Designing a nanobody against a Paracoccus N-acetyltransferase domain protein

The target is an N-acetyltransferase domain-containing protein from Paracoccus. The site spans several helices and a neighbouring strand, mixing hydrophobic side chains with arginines. The binder is a 123-residue nanobody, numbered sequentially rather than by an antibody scheme. All structures and outcomes here are computed, and none has been measured in a lab.

Target sequence: MLPLRLRAEHRDGPQSGMGLLARHPARFRLRGLNRPDAPLLAAHLLRLSPEDRRARFHGGMSESAINGYVNRIDWHGAYVFGTFIGGELRGVAELVPMGDGDAEIAVSVEPRFRHDGLGRLLVVAAMLAARRLGMARVVLDYLPRNTAMAALMKELGARTQFKGQVIEAVITLPARQEAGATEEA

Starting nanobody: QVQLQESGGGLVQAGGSLRLSCAASGRTSSIFEMGWFRQAPGKEREFVTAIFWSIGYTNYADSVKGRFTISRDNAKNTAYLQMNSLKPEDTAVYYCAGLFLVNRALGEFELYWGQGTQVTVSS

Backbone model:
């Protein structure tokens, strides 16, 4: 089966992690992952479908390749965040500084939780971490057919361009707000 | 720790306007996202709108887009919901919700709720 049919949720506008917690009062956590969490990260990535792995890694990855990737993470040079719902890791964001004030964000969410706003929450959390680290921009790469990511990048105001087989999205991080500033949407 | 206090609800004629406020107290430097949900009698609580505190990005449920506007005042740790062109279908208890970083060392977030404020839109 070549095309992956995404489940569309009717009346499913953009949602935050608050929407997930309102429907499922199980304990929600978003925390940094460290080297002891490597098995949790590997298990999460192995639960992704081939299509989801392609979206995350821009190509298929075998079990051994995923384990190798996780074993090579520089846990001191990258910032890895995990979302836990009911104690189970359901989504991950990785923030990797690239130099020159840029950082790359990679995100994966298990399909069961994809339409609950968890990906949006993870990306914004990584953007805030990048901003606190003094980064000026964050960069995300995704396949052109990844319509969920495309919608999120448009919502977040990313500038996009084709770069070979992928779309590169660049988000300029807002300057830190001075105390007392008020914004309207 | 964190408390959310809502205000501004009431009775209004269809086509009218109301402005809700939600003031956060306690560990307010940890606000990540604030917004509103609503619950009409006999229905499930539904998302209305939210704003990411530090970067100001917003989202809205389709049913309120173009009529409702969320904003924030960082100095007062307060979110505002301007509700215009109100319809009887907007009648509900409106709950402020806030997602807070409650343990920076562990990266833990928690969701807090206000007590709710009644909005009633008459024909």
């Amino acid at each position: 089966m070549l095309p992956l049919r995404l489940r569309a949720e009717h009346r499913d506008g953009p949602q935050s992690g608050m929407g997930l917690l309102a429907r499922h009062p199980a304990r929600f956590r978003l925390r940094g992952l460290n080297r002891p969490d490597a098995p949790l990260l590997a298990a999460h990535l192995l639960r992704l479908s081939p299509e989801d792995r392609r979206a995350r890694f821009h190509g298929g990855m075998s079990e051994s390749a995923i384990n190798g990737y996780v074993n090579r993470i520089d846990w001191h040079g990258a910032y890895v965040f995990g979302t836990f719902i009911g104690g189970e890791l359901r989504g991950v964001a990785e923030l990797v500084p690239m130099g020159d004030g840029d950082a790359e964000i990679a995100v994966s969410v298990e399909p069961r939780f994809r339409h609950d706003g968890l990906g949006r929450l993870l990306v914004v959390a990584a953007m805030l971490a990048a901003r606190r680290l003094g980064m000026a921009r964050v960069v995300l790469d995704y396949l052109p057919r990844n319509t969920a990511m495309a919608a999120l990048m448009k919502e977040l105001g990313a500038r996009t361009q084709f770069k070979g087989q992928v779309i590169e999205a660049v988000i300029t991080l807002p300057a830190r707000q001075e105390a007392g500033a008020t914004e309207e949407a | 720790q964190v408390q959310l206090q809502e205000s501004g609800g009431g009775l209004v004629q269809a086509g009218g306007s109301l402005r809700l406020s939600c003031a956060a107290s306690g560990r307010t430097s940890s606000i990540f996202e604030m917004g509103w949900f609503r619950q009409a009698p006999g229905k499930e609580r539904e998302f209305v709108t939210a704003i990411f505190w530090s970067i100001g990005y917003t989202n809205y449920a389709d049913s309120v887009k173009g009529r409702f506007t969320i904003s924030r005042d960082n100095a007062k740790n307060t979110a505002y919901l301007q509700m215009n062109s109100l319809k009887p279908e907007d009648t509900a208890v409106y709950y402020c919700a806030g997602l807070f970083l409650v343990n920076r060392a562990l990266g833990e977030f928690e969701l807090y709720w206000g007590q709710g404020t009644q909005v009633t839109v008459s024909s």

At the start, the binder's Phe32 in CDR1 lies against target Leu121, Val124, Ala125 and Leu128. CDR2 meets Arg120 and Arg131, while CDR3 runs along the strand from Phe28 to Gly32. Each design edits the baseline, meaning the best design so far. Edited residues always belong to the binder, and the partners they contact belong to the target.

We begin with Leu106Phe, which reduces predicted affinity. This CDR3 leucine only grazes target Arg31 and Gly32. The variant has no reliable pose, so whether the larger ring crowds the strand is unknown.

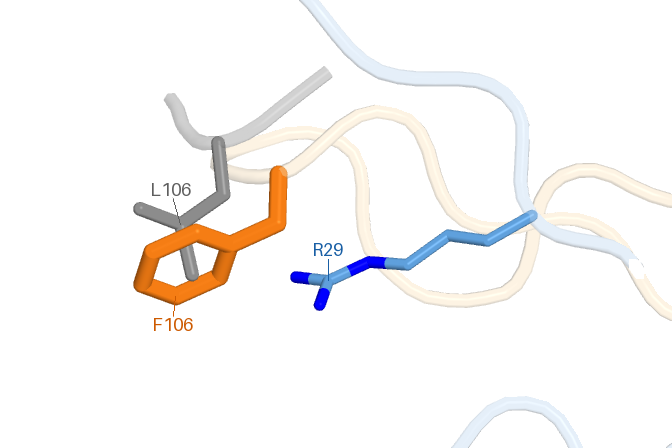
Leu106Phe near target Arg29, with the old side chain gray, the new one orange and target residues blue. Throughout, dashed lines are the polar contacts of just the one model drawn; only those that persist from model to model count as bonds in the text.

Ser54Ala with Gly56Asn is predicted to be indistinguishable from the baseline, which stays. In CDR2, alanine loses serine's side-chain hydrogen bond to Arg131 but keeps the backbone one, and position 56 finds no steady partner either way. The pose shifts, bringing binder Tyr57 against Glu155 and taking Phe32 off Ala125. The serine hydroxyl appears dispensable.

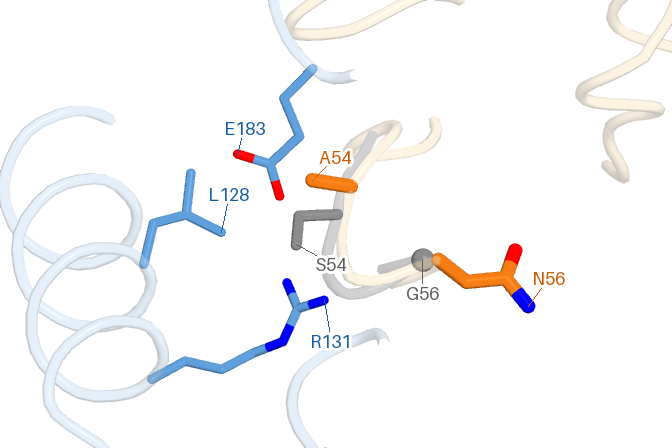
Ser54Ala and Gly56Asn with target Leu128, Arg131 and Glu183.

The predicted affinity of the Gly56Ser, Thr58Ser design comes out behind. In CDR2, Gly56 has no lasting contact and Thr58 only brushes Arg120 and Glu155. No dependable pose emerges, and those sparse contacts do not explain the loss.

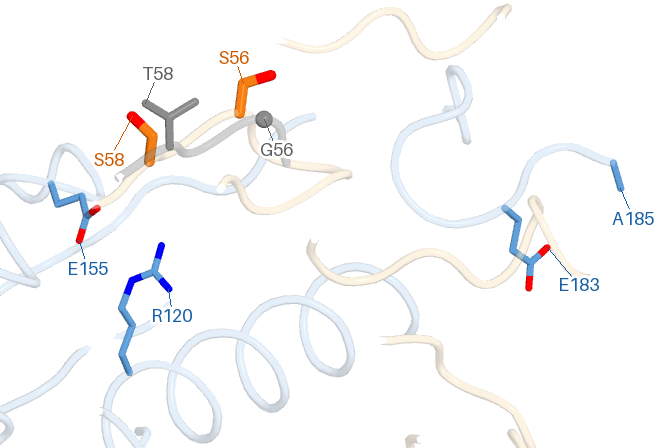
Gly56Ser and Thr58Ser with target Arg120, Glu155, Glu183 and Ala185.

After Gly35Val and Arg104Ile, predicted affinity falls. Gly35 in CDR1 just reaches Met18, and Arg104 in CDR3 sits near the like-charged Arg132. Removing that repulsion sounds helpful, yet the variant's placement is uncertain. Valine may not fit where glycine does.

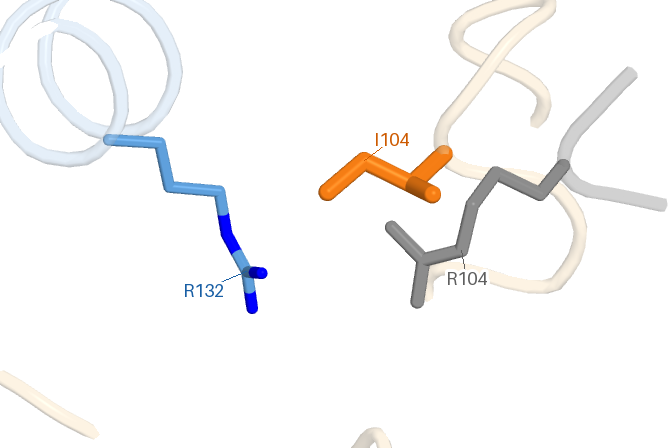
Arg104Ile beside target Arg132.

Gly35Ser with Arg104Gln probably binds more loosely than the baseline, by prediction. These polar replacements near Met18 and Arg132 also leave the pose unresolved. Position 35 may have no room for a side chain, or Arg104 may help shape its loop; paired edits cannot tell us which.

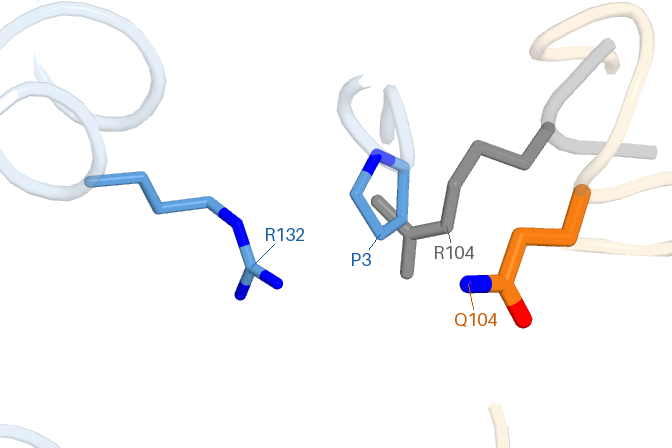
Arg104Gln with target Pro3 and Arg132.

Set against the baseline, Phe52Glu with Thr58Trp trails in predicted affinity and yields no trustworthy pose. Phe52 in CDR2 rests on Arg120 and Val124. Glutamate could pair with the arginine but would cover the valine poorly, while tryptophan adds considerable bulk at the lightly touching position 58.

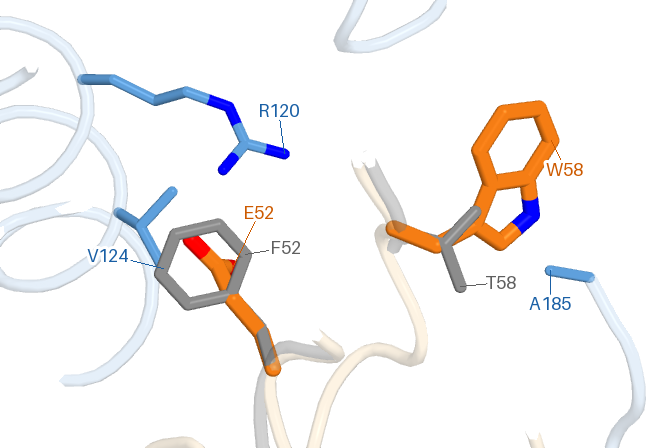
Phe52Glu and Thr58Trp, laid onto the earlier pose, with target Arg120, Val124 and Ala185.

With Phe52Leu and Leu99Asn, predicted affinity drops and the pose is undetermined. Leucine offers Arg120 and Val124 less surface than a ring, and asparagine puts a polar amide where Leu99 in CDR3 meets Leu21. Either could weaken hydrophobic packing.

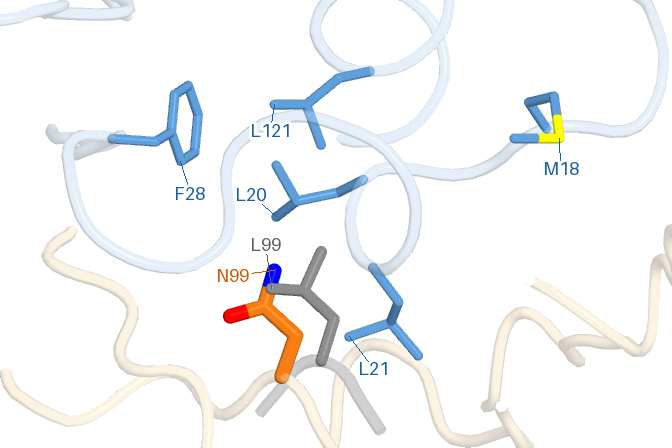
Leu99Asn with target Met18, Leu20, Leu21, Phe28 and Leu121.

Phe32Asp with Phe52Pro is likely a looser binder, the prediction suggests, and no convincing pose appears. Aspartate brings charge to the greasy patch of Leu121, Val124, Ala125 and Leu128. Proline removes the ring over Arg120 and Val124 and constrains the backbone. Both are plausible liabilities.

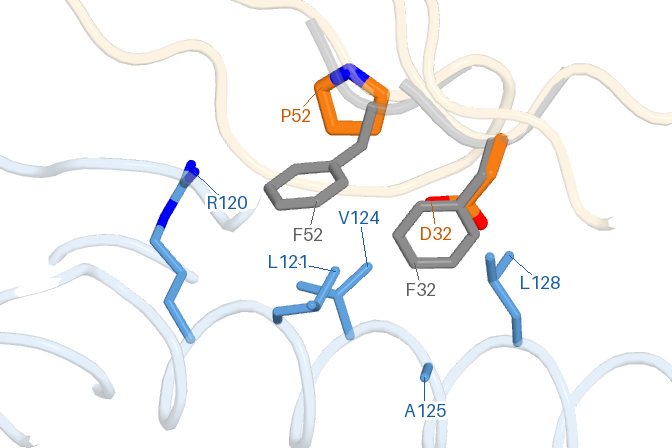
Phe32Asp and Phe52Pro, laid onto the earlier pose, with target Arg120, Leu121, Val124, Ala125 and Leu128.

The Ser54Glu, Phe109Tyr design comes out far ahead in predicted affinity and becomes the baseline. Glutamate replaces serine's hydrogen bonds to Arg131 with a salt bridge, matching the helix's positive charge. In CDR3, Phe109 lies on Phe28 and Leu30; Tyr109 keeps Leu30 and adds a backbone hydrogen bond to it. As the pose shifts, binder Phe32 reaches Leu30, Phe47 meets Gly19, Glu110 meets Arg29, and Arg104 leaves Arg132. Neither edit can be credited alone.

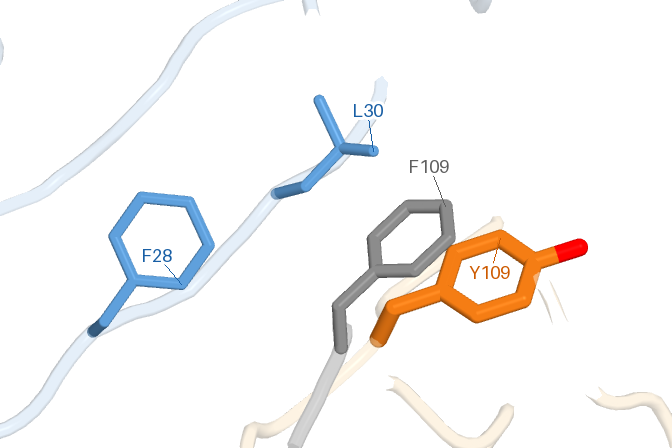
Phe109Tyr with target Phe28 and Leu30.

Following Glu54Val and Leu106Val, predicted affinity is reduced. Val54 touches Leu128 but cannot form the salt bridge to Arg131, and Val106 loses the backbone hydrogen bond that Leu106 now makes with Gly32. Binder Ile55 gains Val124, but the extra packing apparently does not repay the polar losses.

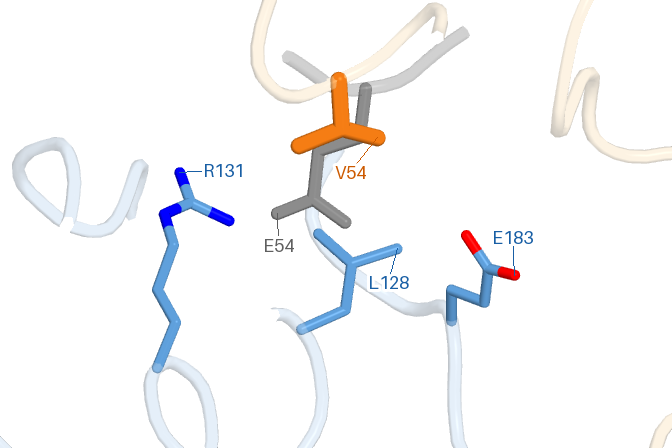
Glu54Val with target Leu128, Arg131 and Glu183.

Leu111Tyr is predicted to bind more tightly and is carried forward. Leucine at this CDR3 position contacts Leu21 and Phe28; tyrosine keeps both and extends to Met18. Binder Glu54 also gains a salt bridge to Arg132. The gain belongs to this single edit, perhaps because the ring covers more hydrophobic surface.

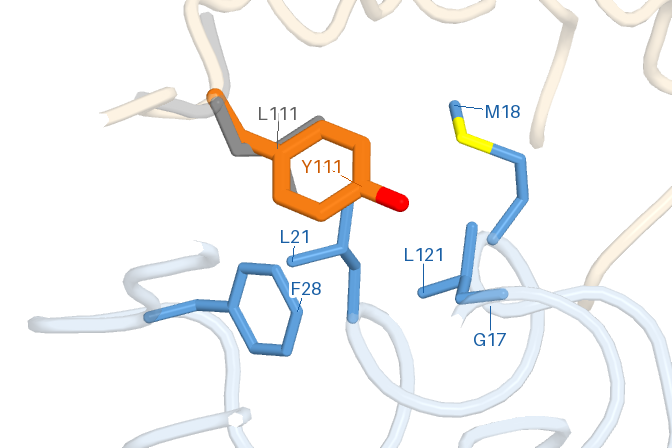
Leu111Tyr with target Gly17, Met18, Leu21, Phe28 and Leu121.

The predicted affinity of Leu99Val falls far behind the baseline. Both side chains touch Phe28, but the pose moves: binder Phe32 loses Ala125 and Phe37 loses Ala22, although Tyr111 gains a backbone hydrogen bond to Ala26. Leucine's length may help seat the whole interface, so that even a conservative edit is costly.

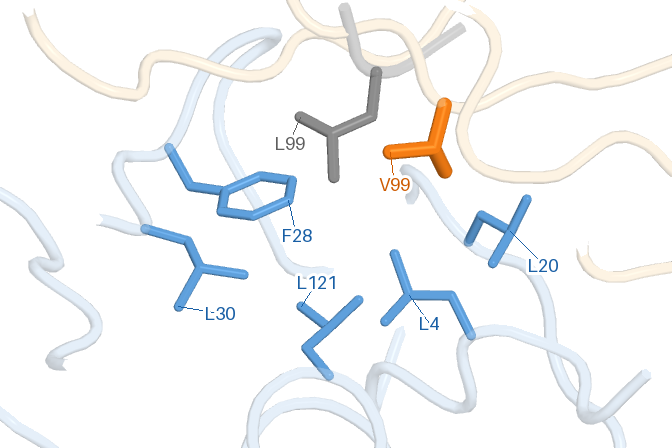
Leu99Val with target Leu4, Leu20, Phe28, Leu30 and Leu121.

For Glu33Trp with Gly107Ile, predicted affinity declines. In CDR1, tryptophan adds Leu21 to glutamate's contact with Met18. Gly107 in CDR3 only skims the strand, whereas isoleucine bonds to the Gly32 backbone and touches Phe81. In the shifted pose, binder Tyr57 gains hydrogen bonds to Arg120 and Glu155, while Glu108 stops packing against Arg29. These mostly added contacts do not account for the decline.

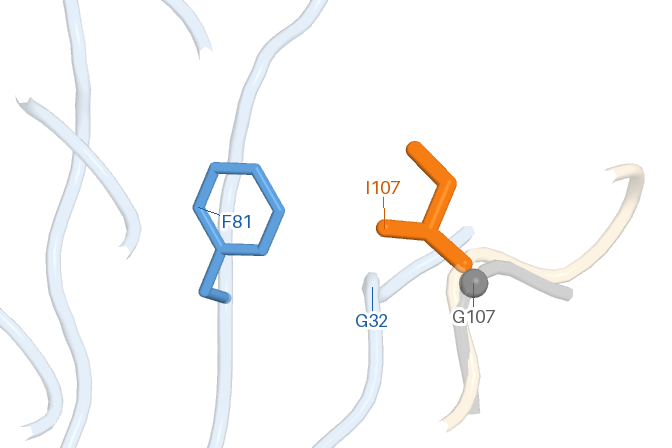
Gly107Ile with target Gly32 and Phe81.

Gly56Lys with Tyr109His is predicted to be far looser than the baseline. Lysine, like glycine, finds no steady partner. Histidine still touches Leu30 and adds Phe28, but its backbone hydrogen bond moves from Leu30 to Phe28, and binder Phe37 loses Ala22. Altered strand pairing may be responsible, as may extra positive charge near an arginine-rich site.

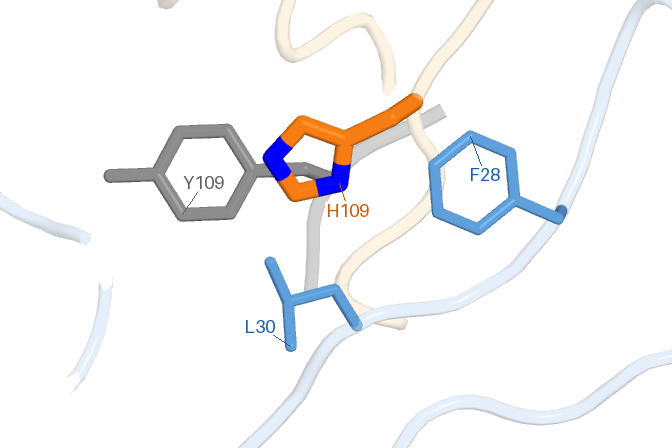
Tyr109His with target Phe28 and Leu30.

The Glu33Phe, Ile55Leu design comes out ahead in predicted affinity and takes over as the baseline. Glu33 touches Met18, while phenylalanine also reaches Leu21 and Leu121. In CDR2, Leu55 settles against Met127 and Arg131, where isoleucine only grazed the helix. The pose shifts: binder Arg45 gains Ala22, Phe52 gains Met18 and Asn59 gains Arg120, while Tyr111 leaves Phe28. Better hydrophobic coverage probably helps, though each edit's share is unknown.

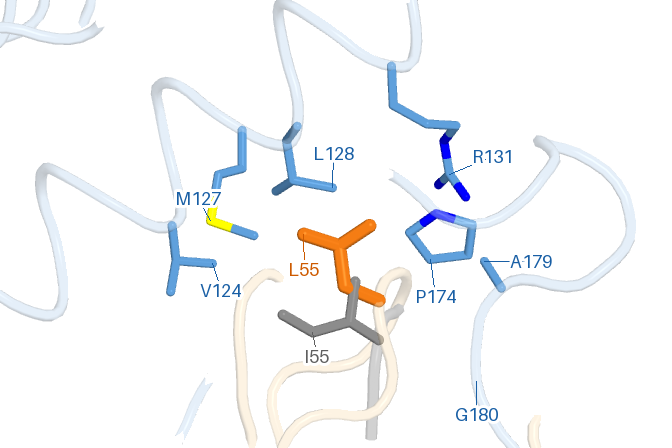
Ile55Leu with target Val124, Met127, Leu128, Arg131 and Pro174.

After Phe32Val and Glu108Asn, predicted affinity is greatly reduced. Phe32 spans Leu30, Leu121, Val124, Ala125 and Leu128, but valine keeps only Leu128. Asn108 in CDR3 abandons glutamate's salt bridge to Arg29 and its packing on Arg29 and Arg31. The binder shifts and picks up contacts elsewhere, but Phe33, Phe52 and Leu99 each lose a hydrophobic partner. Both edits seem to remove an anchor.

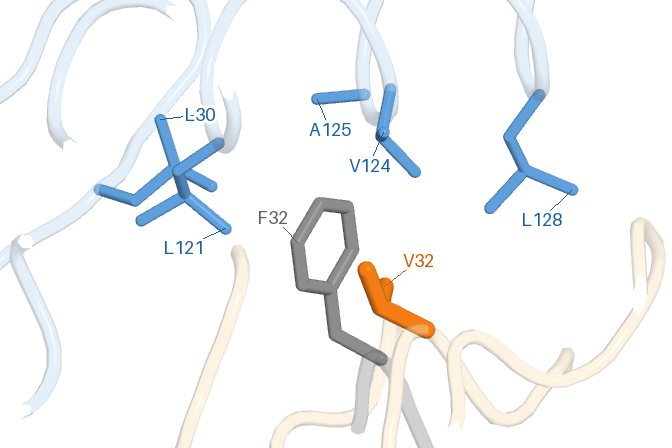
Phe32Val with target Leu30, Leu121, Val124, Ala125 and Leu128.

The best design overall carries Glu33Phe, Ser54Glu, Ile55Leu, Phe109Tyr and Leu111Tyr. It is predicted to bind far better than the starting nanobody, with a confidently modelled interface.

Final nanobody: QVQLQESGGGLVQAGGSLRLSCAASGRTSSIFFMGWFRQAPGKEREFVTAIFWELGYTNYADSVKGRFTISRDNAKNTAYLQMNSLKPEDTAVYYCAGLFLVNRALGEYEYYWGQGTQVTVSS

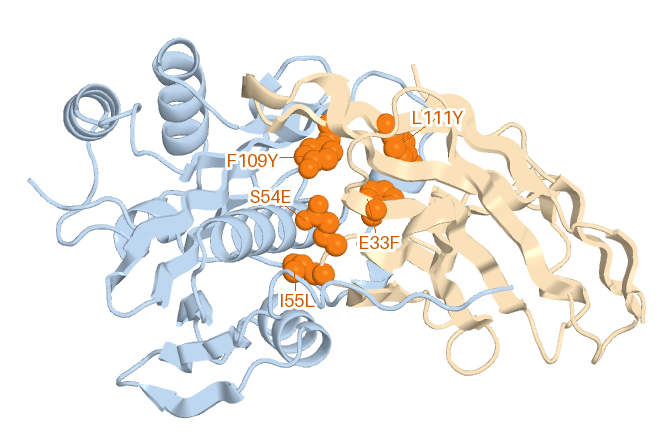
The final complex, with the target pale blue, the binder pale orange and the changed side chains as orange spheres.

The predictions favor broad hydrophobic coverage of this target. That means phenylalanines at binder positions 32, 33 and 52 over the surface formed by target Met18, Leu21, Leu30, Leu121, Val124 and Leu128. It also means Leu55 against Met127, Tyr111 against Leu21 and a full-length Leu99 against Phe28. Around this core they favor acidic side chains, with binder Glu54 facing Arg131 and Arg132, and Glu108 and Glu110 facing Arg29. Binder Tyr109 and Leu106 pair with the target backbone at Leu30 and Gly32.

The predictions disfavor shrinking or charging the hydrophobic anchors, removing those glutamates and disturbing the strand pairing. Designs that replace binder Gly35 or Gly107 also fare worse. Only the results for Leu106Phe, Leu111Tyr and Leu99Val rest on single edits, so the other preferences are more tentative.